# Mutations in an antibody Fv against the beauvericin synthetase carrier domain

The target is the carrier domain of beauvericin nonribosomal cyclodepsipeptide synthetase from Beauveria bassiana.

Target sequence: TLETGPEARLKEVWLQSFNLEPASPKCGASFFELGGDSITAIKMVNMARAAGLELKVSDIFQNPTLARLQAVMSGDS

Starting Fv, numbered sequentially along each chain: VH: QVQLVQSGAEVKKPGASVKVSCKGSGYTFEYYFIHWVRQAPGQRLEWIGEILPINGFIKYNQKFKGRVTLTVDISASTAYMELSSLRSEDTAVYYCAREDELPQPQLTLNIWGQGTLVTVSS VL: DVVMTQSPLSLPVTPGEPASISCRSSQSLVLSEDNNLLNWYLQKPGQSPQLLIYGASNRASGVPDRFSGSGSGTDFTLKISRVEAEDVGVYYCMQAKHTPWTFGQGTKVEIK

Modelled complex:
Amino acid sequence: TLETGPEARLKEVWLQSFNLEPASPKCGASFFELGGDSITAIKMVNMARAAGLELKVSDIFQNPTLARLQAVMSGDS
Amino acid sequence: QVQLVQSGAEVKKPGASVKVSCKGSGYTFEYYFIHWVRQAPGQRLEWIGEILPINGFIKYNQKFKGRVTLTVDISASTAYMELSSLRSEDTAVYYCAREDELPQPQLTLNIWGQGTLVTVSS
Amino acid sequence: DVVMTQSPLSLPVTPGEPASISCRSSQSLVLSEDNNLLNWYLQKPGQSPQLLIYGASNRASGVPDRFSGSGSGTDFTLKISRVEAEDVGVYYCMQAKHTPWTFGQGTKVEIK
């Protein structure tokens, strides 16, 4: 929801991007292992924007797990 | 099944360089960060840096600026840490560790190599 | 760098008794309301570190339920409800929110 923090909104983007259940053991897998590519990254950026998040393609490729992306969104460099 | 196996112990003189290898198996090597951490005798663990093999993205602890180089050989599923201009205080066990794929995503080091003792003595 | 401070640094315990280890960070480790990027490791004598607790309170696979973690923000605690002989070693907290990742000094747990 709009009241959900950035971590939770990004998790939803991740789950939808890879068609994952919230409890899936695959949730922690690498973007690349899940079959992500440039097209997936562009779709994630668009979904993130719709959820009020600012995410770049380069963020995804340099931080290719949900945990790393969540840390980037919290302002950690 | 997932393993990191490191090269053997090294004895070096001050001013020399050392290159420690870390071979990964049981997973798709290039998709996950490899971290390097060291532990001097009786001291705390110290993070050296990280490398993502698929694209070569690297971060270094600024403490080691200019002396450490992280590289990978994807075809051999092997990461390398090279430390130059060695000093006696660089005597430590050097570990490689793989970043996590836990069911609940967190930033953790869940698979560790066995460690490589590097001794720097005159 | 974020400074991680453990207390105590040495913790002799009688088998079967509880143990408690404190870890304080110089900066907040909160990623989100209930998610803190704080991990606990055990290094048994002669071994590599092994993950015990992640996210301040989640036990890693295979870790007995006598280990528990708690805390948020800058103050964290690891508890062992009943210390066993196999629990001896050095316990480290580690923060993973800020680069460089940093560890506490370690707490040596030993049987007295």
């Amino acid at each position: 929801t709009l009241e959900t923090g950035p971590e939770a909104r990004l998790k939803e983007v991740w789950l939808q991007s890879f068609n994952l259940e919230p409890a899936s053991p695959k949730c922690g897998a690498s973007f690349f292992e899940l079959g992500g590519d440039s097209i997936t990254a562009i779709k994630m950026v668009n979904m993130a924007r719709a959820a009020g998040l600012e995410l770049k393609v380069s963020d995804i490729f340099q931080n290719p797990t949900l945990a790393r992306l969540q840390a980037v969104m919290s302002g950690d460099s | 099944q997932v393993q990191l196996v490191q090269s053997g112990a090294e004895v070096k003189k001050p001013g020399a360089s050392v290159k420690v290898s870390c071979k990964g198996s049981g997973y798709t090597f290039e998709y996950y960060f490899i971290h390097w951490v060291r532990q001097a005798p009786g001291q705390r663990l110290e993070w050296i840096g990280e490398i993502l093999p698929i694209n070569g993205f690297i971060k270094y602890n600024q403490k080691f600026k200019g002396r450490v180089t992280l590289t990978v050989d994807i075809s051999a599923s092997t990461a390398y840490m090279e430390l130059s201009s060695l000093r006696s205080e660089d005597t430590a066990v050097y570990y490689c560790a793989r970043e996590d794929e836990l069911p609940q995503p967190q930033l953790t080091l869940n698979i560790w190599g066995q460690g490589t003792l590097v001794t720097v003595s005159s | 760098d974020v400074v991680m401070t453990q207390s105590p640094l040495s913790l002799p315990v009688t088998p079967g008794e509880p143990a408690s280890i404190s870890c304080r960070s110089s900066q907040s480790l909160v990623l989100s309301e209930d998610n803190n990027l704080l991990n606990w490791y055990l290094q048994k004598p002669g071994q590599s570190p092994q993950l015990l607790i992640y996210g301040a309170s989640n036990r890693a696979s295979g870790v007995p339920d006598r280990f528990s973690g708690s805390g948020s923000g800058t103050d964290f605690t690891l508890k062992i409800s009943r210390v066993e002989a196999e629990d001896v070693g050095v316990y480290y907290c580690m923060q993973a929110k800020h680069t460089p990742w940093t560890f506490g000094q370690g707490t040596k747990v030993e049987i007295k």

All structures and mutational effects described here come from computation and have not been measured by experiment.

## VL N35A

Compared with the starting Fv, which serves as the first template, VL N35A is predicted to be far worse. In CDR-L1, VL N35 hydrogen bonds to target E7. Alanine has no amide to offer that carboxylate, and the variant cannot be placed reliably on the target. The lost bond may contribute, though asparagine could also be helping to shape its loop.

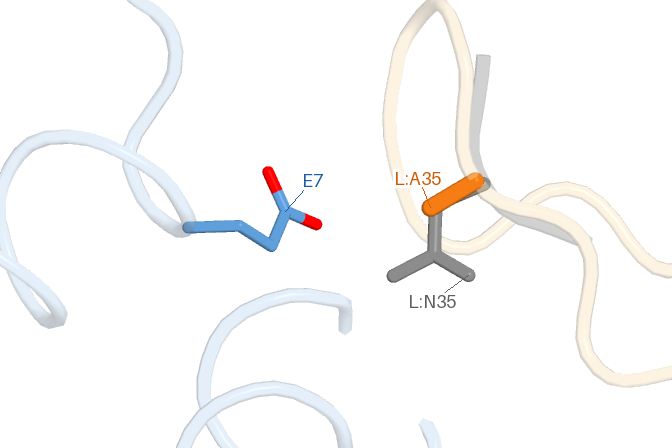
VL N35A beside target E7, with the old side chain in gray, the new one in orange and the target residue in blue. Throughout, dashed lines are the polar contacts of just the one model drawn; the text follows the consensus of the predictions, so the two can differ.

## VH L107N

For the VH L107N variant, we would expect binding to be much weaker than the template's. This CDR-H3 leucine rests against target A67 and R68, both in a helix. Asparagine is similar in size but polar, and the design yields no trustworthy complex. The patch probably needs a nonpolar partner, since burying an amide without hydrogen bonds is costly.

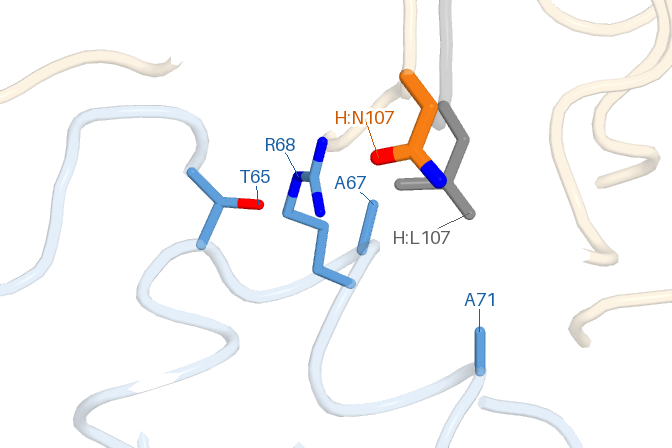
VH L107N with target T65, A67, R68 and A71.

## VH I54V

With VH I54V, the modelled association with the target seems to deteriorate. VH I54, in CDR-H2, lies against target F32. Valine keeps the branched hydrocarbon character but is one carbon smaller, so it may reach the aromatic ring less well. The variant's binding geometry is too uncertain to confirm this.

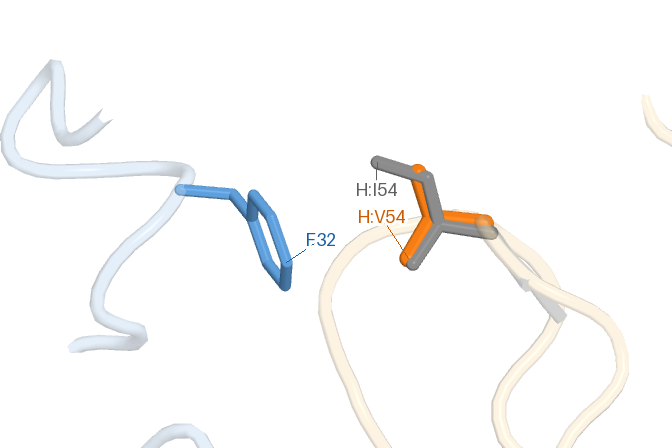
VH I54V next to target F32.

## VH F33W

The VH F33W variant is predicted to associate with the target about as readily as the template. Phenylalanine at this CDR-H1 position contacts target R68, and tryptophan does the same, as either ring can lie along an arginine side chain. VH K59 also comes close to target R68, and their like charges may offset any benefit of the larger ring. The template keeps phenylalanine.

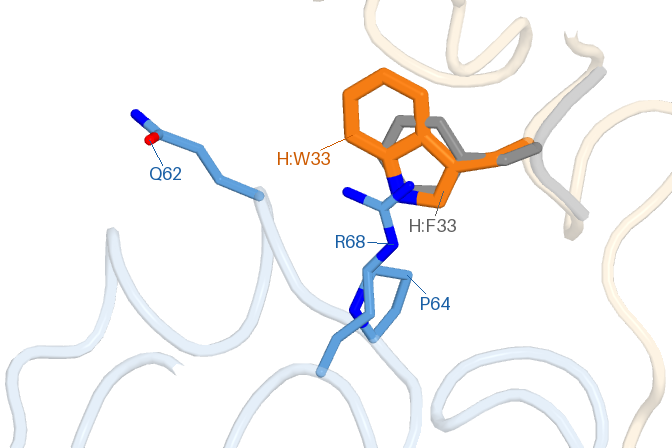
VH F33W with target Q62, P64 and R68.

## VH T28D

VH T28D is predicted to make the Fv bind much worse. In CDR-H1, VH T28 only grazes target E33, and the aspartate variant has no well-defined placement. A plausible cause is repulsion between the new carboxylate and that glutamate. Charges act over a distance, so even a peripheral position can matter.

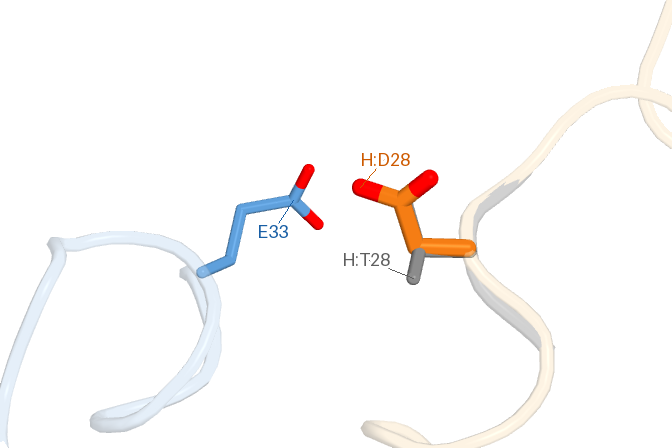
VH T28D near target E33, with the variant laid onto the template's pose.

## VL K97Y

Against the template, VL K97Y is computed to be far worse. VL K97, in CDR-L3, lies against target D76, an acidic residue near the end of the chain. Tyrosine replaces a flexible, positive side chain with a bulky neutral ring, and no dependable complex emerges. Lost charge complementarity, poor fit or both could be responsible.

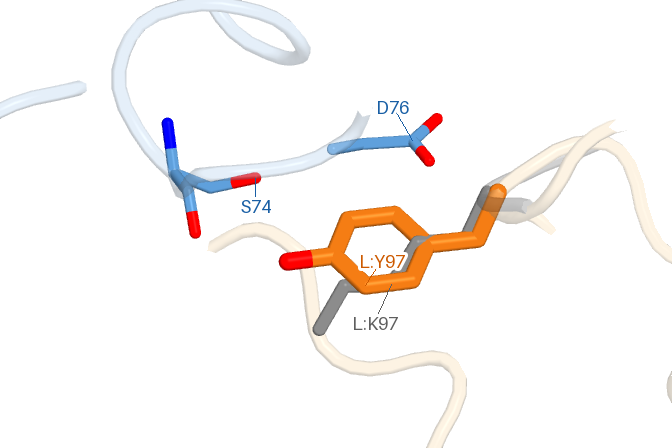
VL K97Y superimposed on the template's pose, with target S74 and D76.

## VL S32Y

We would expect the VL S32Y variant to bind far more weakly than the template. The small CDR-L1 serine sits against target E7 and hydrogen bonds to it. Tyrosine also has a hydroxyl, but carries it much farther out on a ring that may not fit here. Its contacts cannot be assigned with confidence.

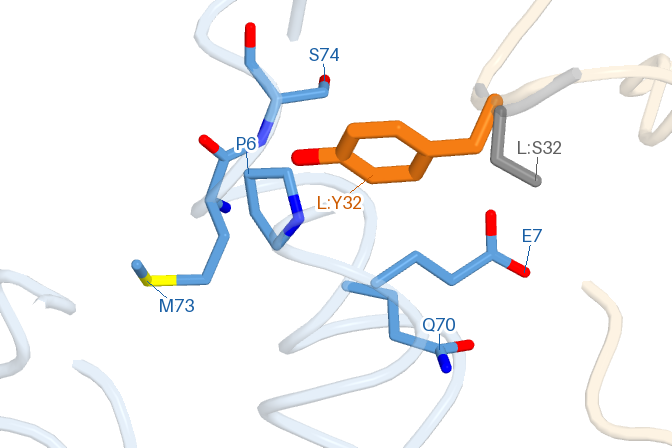
VL S32Y with target P6, E7, Q70, M73 and S74.

## VH Y31R

With VH Y31R, the predicted association deteriorates sharply. VH Y31, in CDR-H1, makes a backbone hydrogen bond to target S30 and lies across target F32 and E33. Arginine could in principle pair with the glutamate, but the variant finds no convincing position on the target. This suggests that aromatic packing is worth more here than a positive charge.

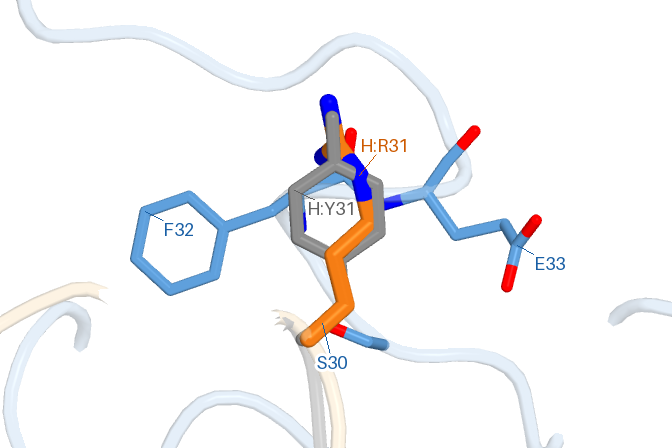
VH Y31R overlaid on the template's pose, with target S30, F32 and E33.

## VL K97R

The VL K97R variant is expected to associate more readily than the template. Where lysine simply rests against target D76, arginine forms a salt bridge with it and hydrogen bonds to target S74. Neighbouring VL H98 also comes into contact with target D76. The guanidinium group keeps the positive charge that tyrosine removes and spreads its hydrogen bond donors more widely, which probably explains the gain.

Meanwhile, VL S32 and VL N35 lose their hydrogen bonds to target E7. Those bonds therefore seem dispensable in this design, and their loss may not fully explain the earlier CDR-L1 results. VL K97R is carried forward as the new template.

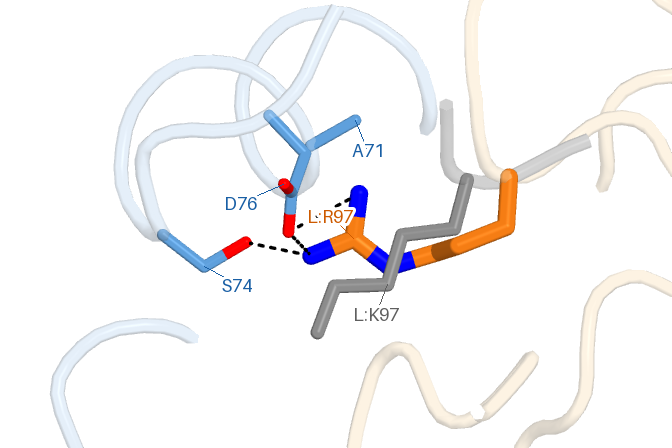
VL K97R with target A71, S74 and D76.

## VH L107S

VH L107S is predicted to make the new template bind worse. Serine scarcely reaches target A67 and R68, against which leucine fits closely. A hydrogen bond appears between VL T99 and the backbone of target S77, but apparently does not compensate. Together with the asparagine result, this points to a need for hydrophobic bulk at VH position 107.

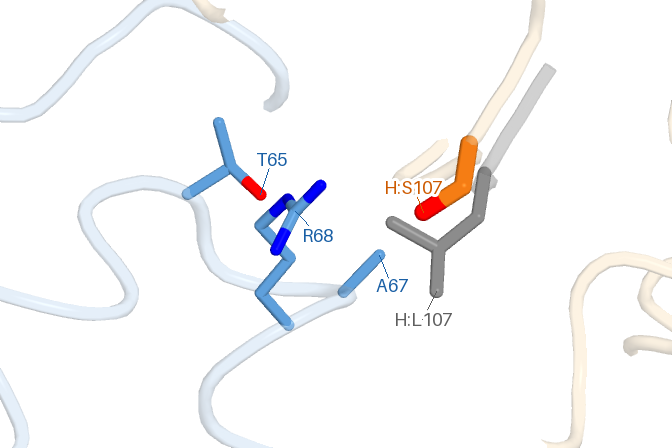
VH L107S with target T65, A67 and R68.

## VH Y31R on the VL K97R template

Relative to the template carrying VL K97R, VH Y31R is predicted to be worse. The arginine only brushes target E33, and both the tyrosine's packing and its backbone hydrogen bond to target S30 disappear.

The effects spread through the interface. VH E101 now contacts and hydrogen bonds to target S30, while packing is lost between VH Y32 and target S30, VH E99 and target R68, and VL S32 and target E7. Arginine thus appears a poor substitute on either template.

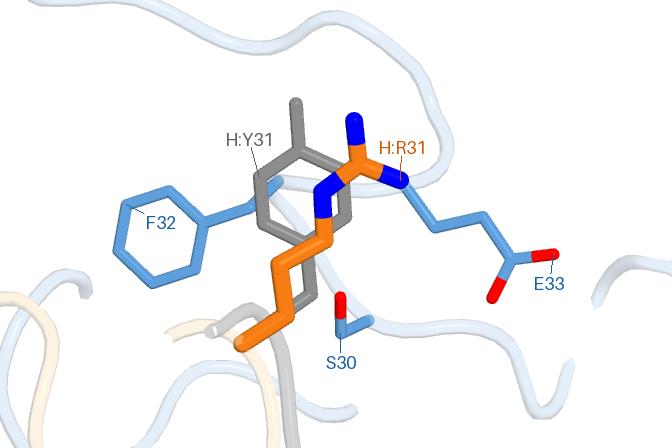
VH Y31R with target S30, F32 and E33.

## VL L31I

For VL L31I, we would expect binding to be far weaker than the template's. This CDR-L1 leucine nestles against the helical target residues Q70 and A71, whereas the isoleucine variant has no reliable bound arrangement. The side chains are isomers, so shape is the likely issue: branching nearer the backbone may spoil the fit or disturb the loop. The contacts alone do not explain so large a loss.

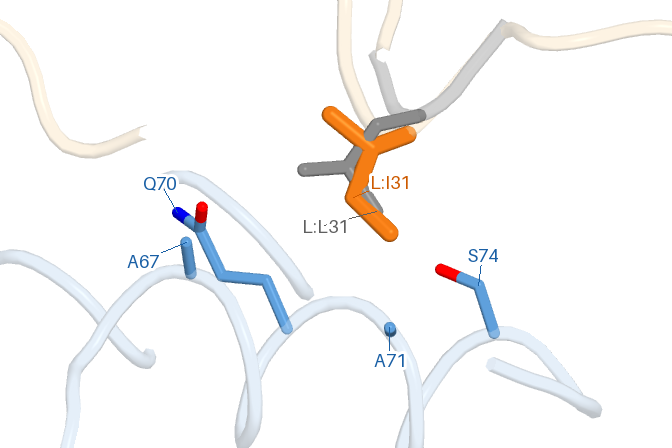
VL L31I with target A67, Q70, A71 and S74.

## VH F33Y

With VH F33Y, the modelled association seems to improve. In the template, VH F33 touches target P64 and R68. Tyrosine gives up the proline contact but stays against the arginine and hydrogen bonds to the backbone of target Q62. Its added hydroxyl probably anchors the ring at little cost in bulk.

Hydrogen bonds also form from VH Y32 to the backbone of target S30 and from VL R97 to the backbone of target S74. The template becomes VH F33Y + VL K97R.

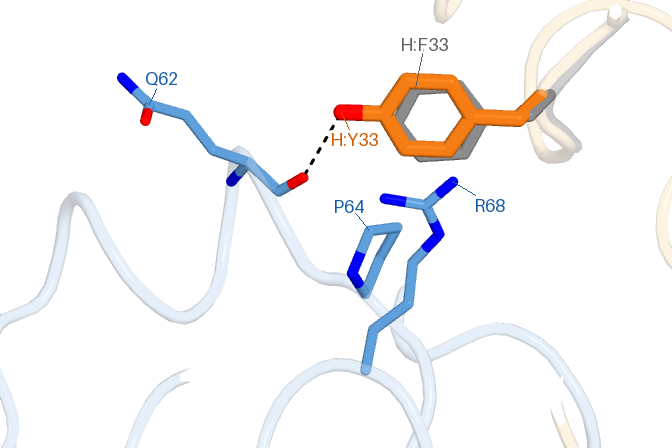
VH F33Y with target Q62, P64 and R68.

## VH Y33W

The VH Y33W variant is predicted to associate much less readily than this template. Tryptophan still lies against target R68 but loses the hydrogen bond to the backbone of target Q62, and VH K59 again approaches the like charge of target R68. Tryptophan roughly matches phenylalanine in the starting Fv yet falls well short of tyrosine here. This suggests that a well-placed hydroxyl matters more than ring size.

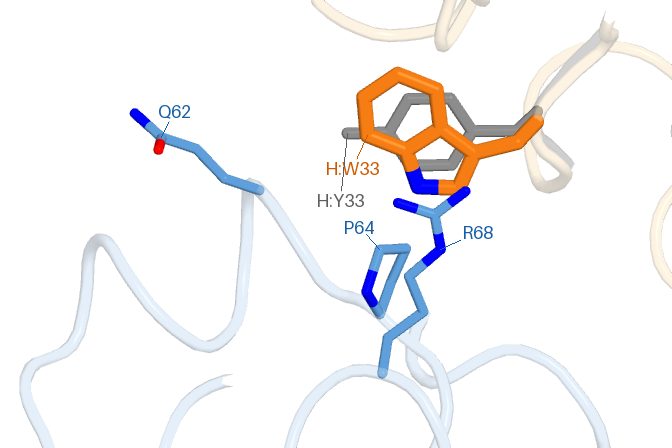
VH Y33W with target Q62, P64 and R68.

## VH Y31S

VH Y31S is expected to make the Fv bind worse than the template. Serine preserves the backbone hydrogen bond to target S30 but no longer covers target F32 and E33. VH T28 gains a hydrogen bond to target E33 and VH Y32 settles against the same glutamate, without making up the difference. Because the backbone bond survives, the tyrosine side chain itself is probably what this position needs.

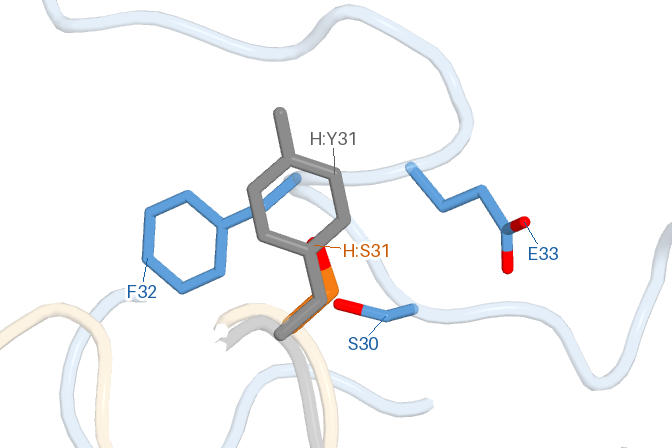
VH Y31S with target S30, F32 and E33.

## VH F33Y + VL K97R

The best design in the series is VH F33Y + VL K97R. It is predicted to bind far better than the starting Fv, and its interface is modelled with confidence.

Final sequence: VH: QVQLVQSGAEVKKPGASVKVSCKGSGYTFEYYYIHWVRQAPGQRLEWIGEILPINGFIKYNQKFKGRVTLTVDISASTAYMELSSLRSEDTAVYYCAREDELPQPQLTLNIWGQGTLVTVSS VL: DVVMTQSPLSLPVTPGEPASISCRSSQSLVLSEDNNLLNWYLQKPGQSPQLLIYGASNRASGVPDRFSGSGSGTDFTLKISRVEAEDVGVYYCMQARHTPWTFGQGTKVEIK

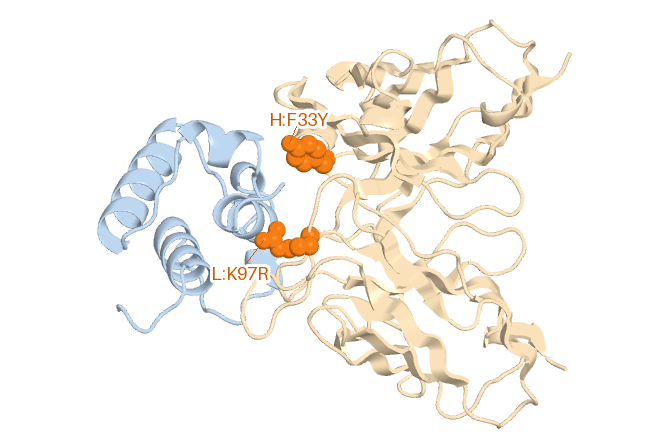
The whole VH F33Y + VL K97R complex, with the target in pale blue, the Fv in pale orange and the mutated side chains as orange spheres.

The predictions favor tyrosine at VH position 33, where it lies against target R68 and bonds to the backbone of target Q62. Acidic VH E50 and VH E99 complement that same arginine with salt bridges. At VL position 97 they favor arginine. In the final model it bonds to the backbone of target S74, although the earlier salt bridge to target D76 is not evident.

Elsewhere they favor closely fitted aromatic and aliphatic side chains: VH Y31 and VH I54 against target F32, VH L107 against target A67 and R68, and VL L31 against target Q70 and A71. Near target E7, the small polar VL S32 and VL N35 are preferred to the replacements tried.

The predictions argue against polar replacements for VH L107, an acid at VH position 28, tyrosine at VL position 32 or 97, and loss of the ring at VH position 31. Even the conservative mutations VH I54V, VL L31I and VH Y33W are expected to weaken binding, so side-chain shape needs as much care as chemical class.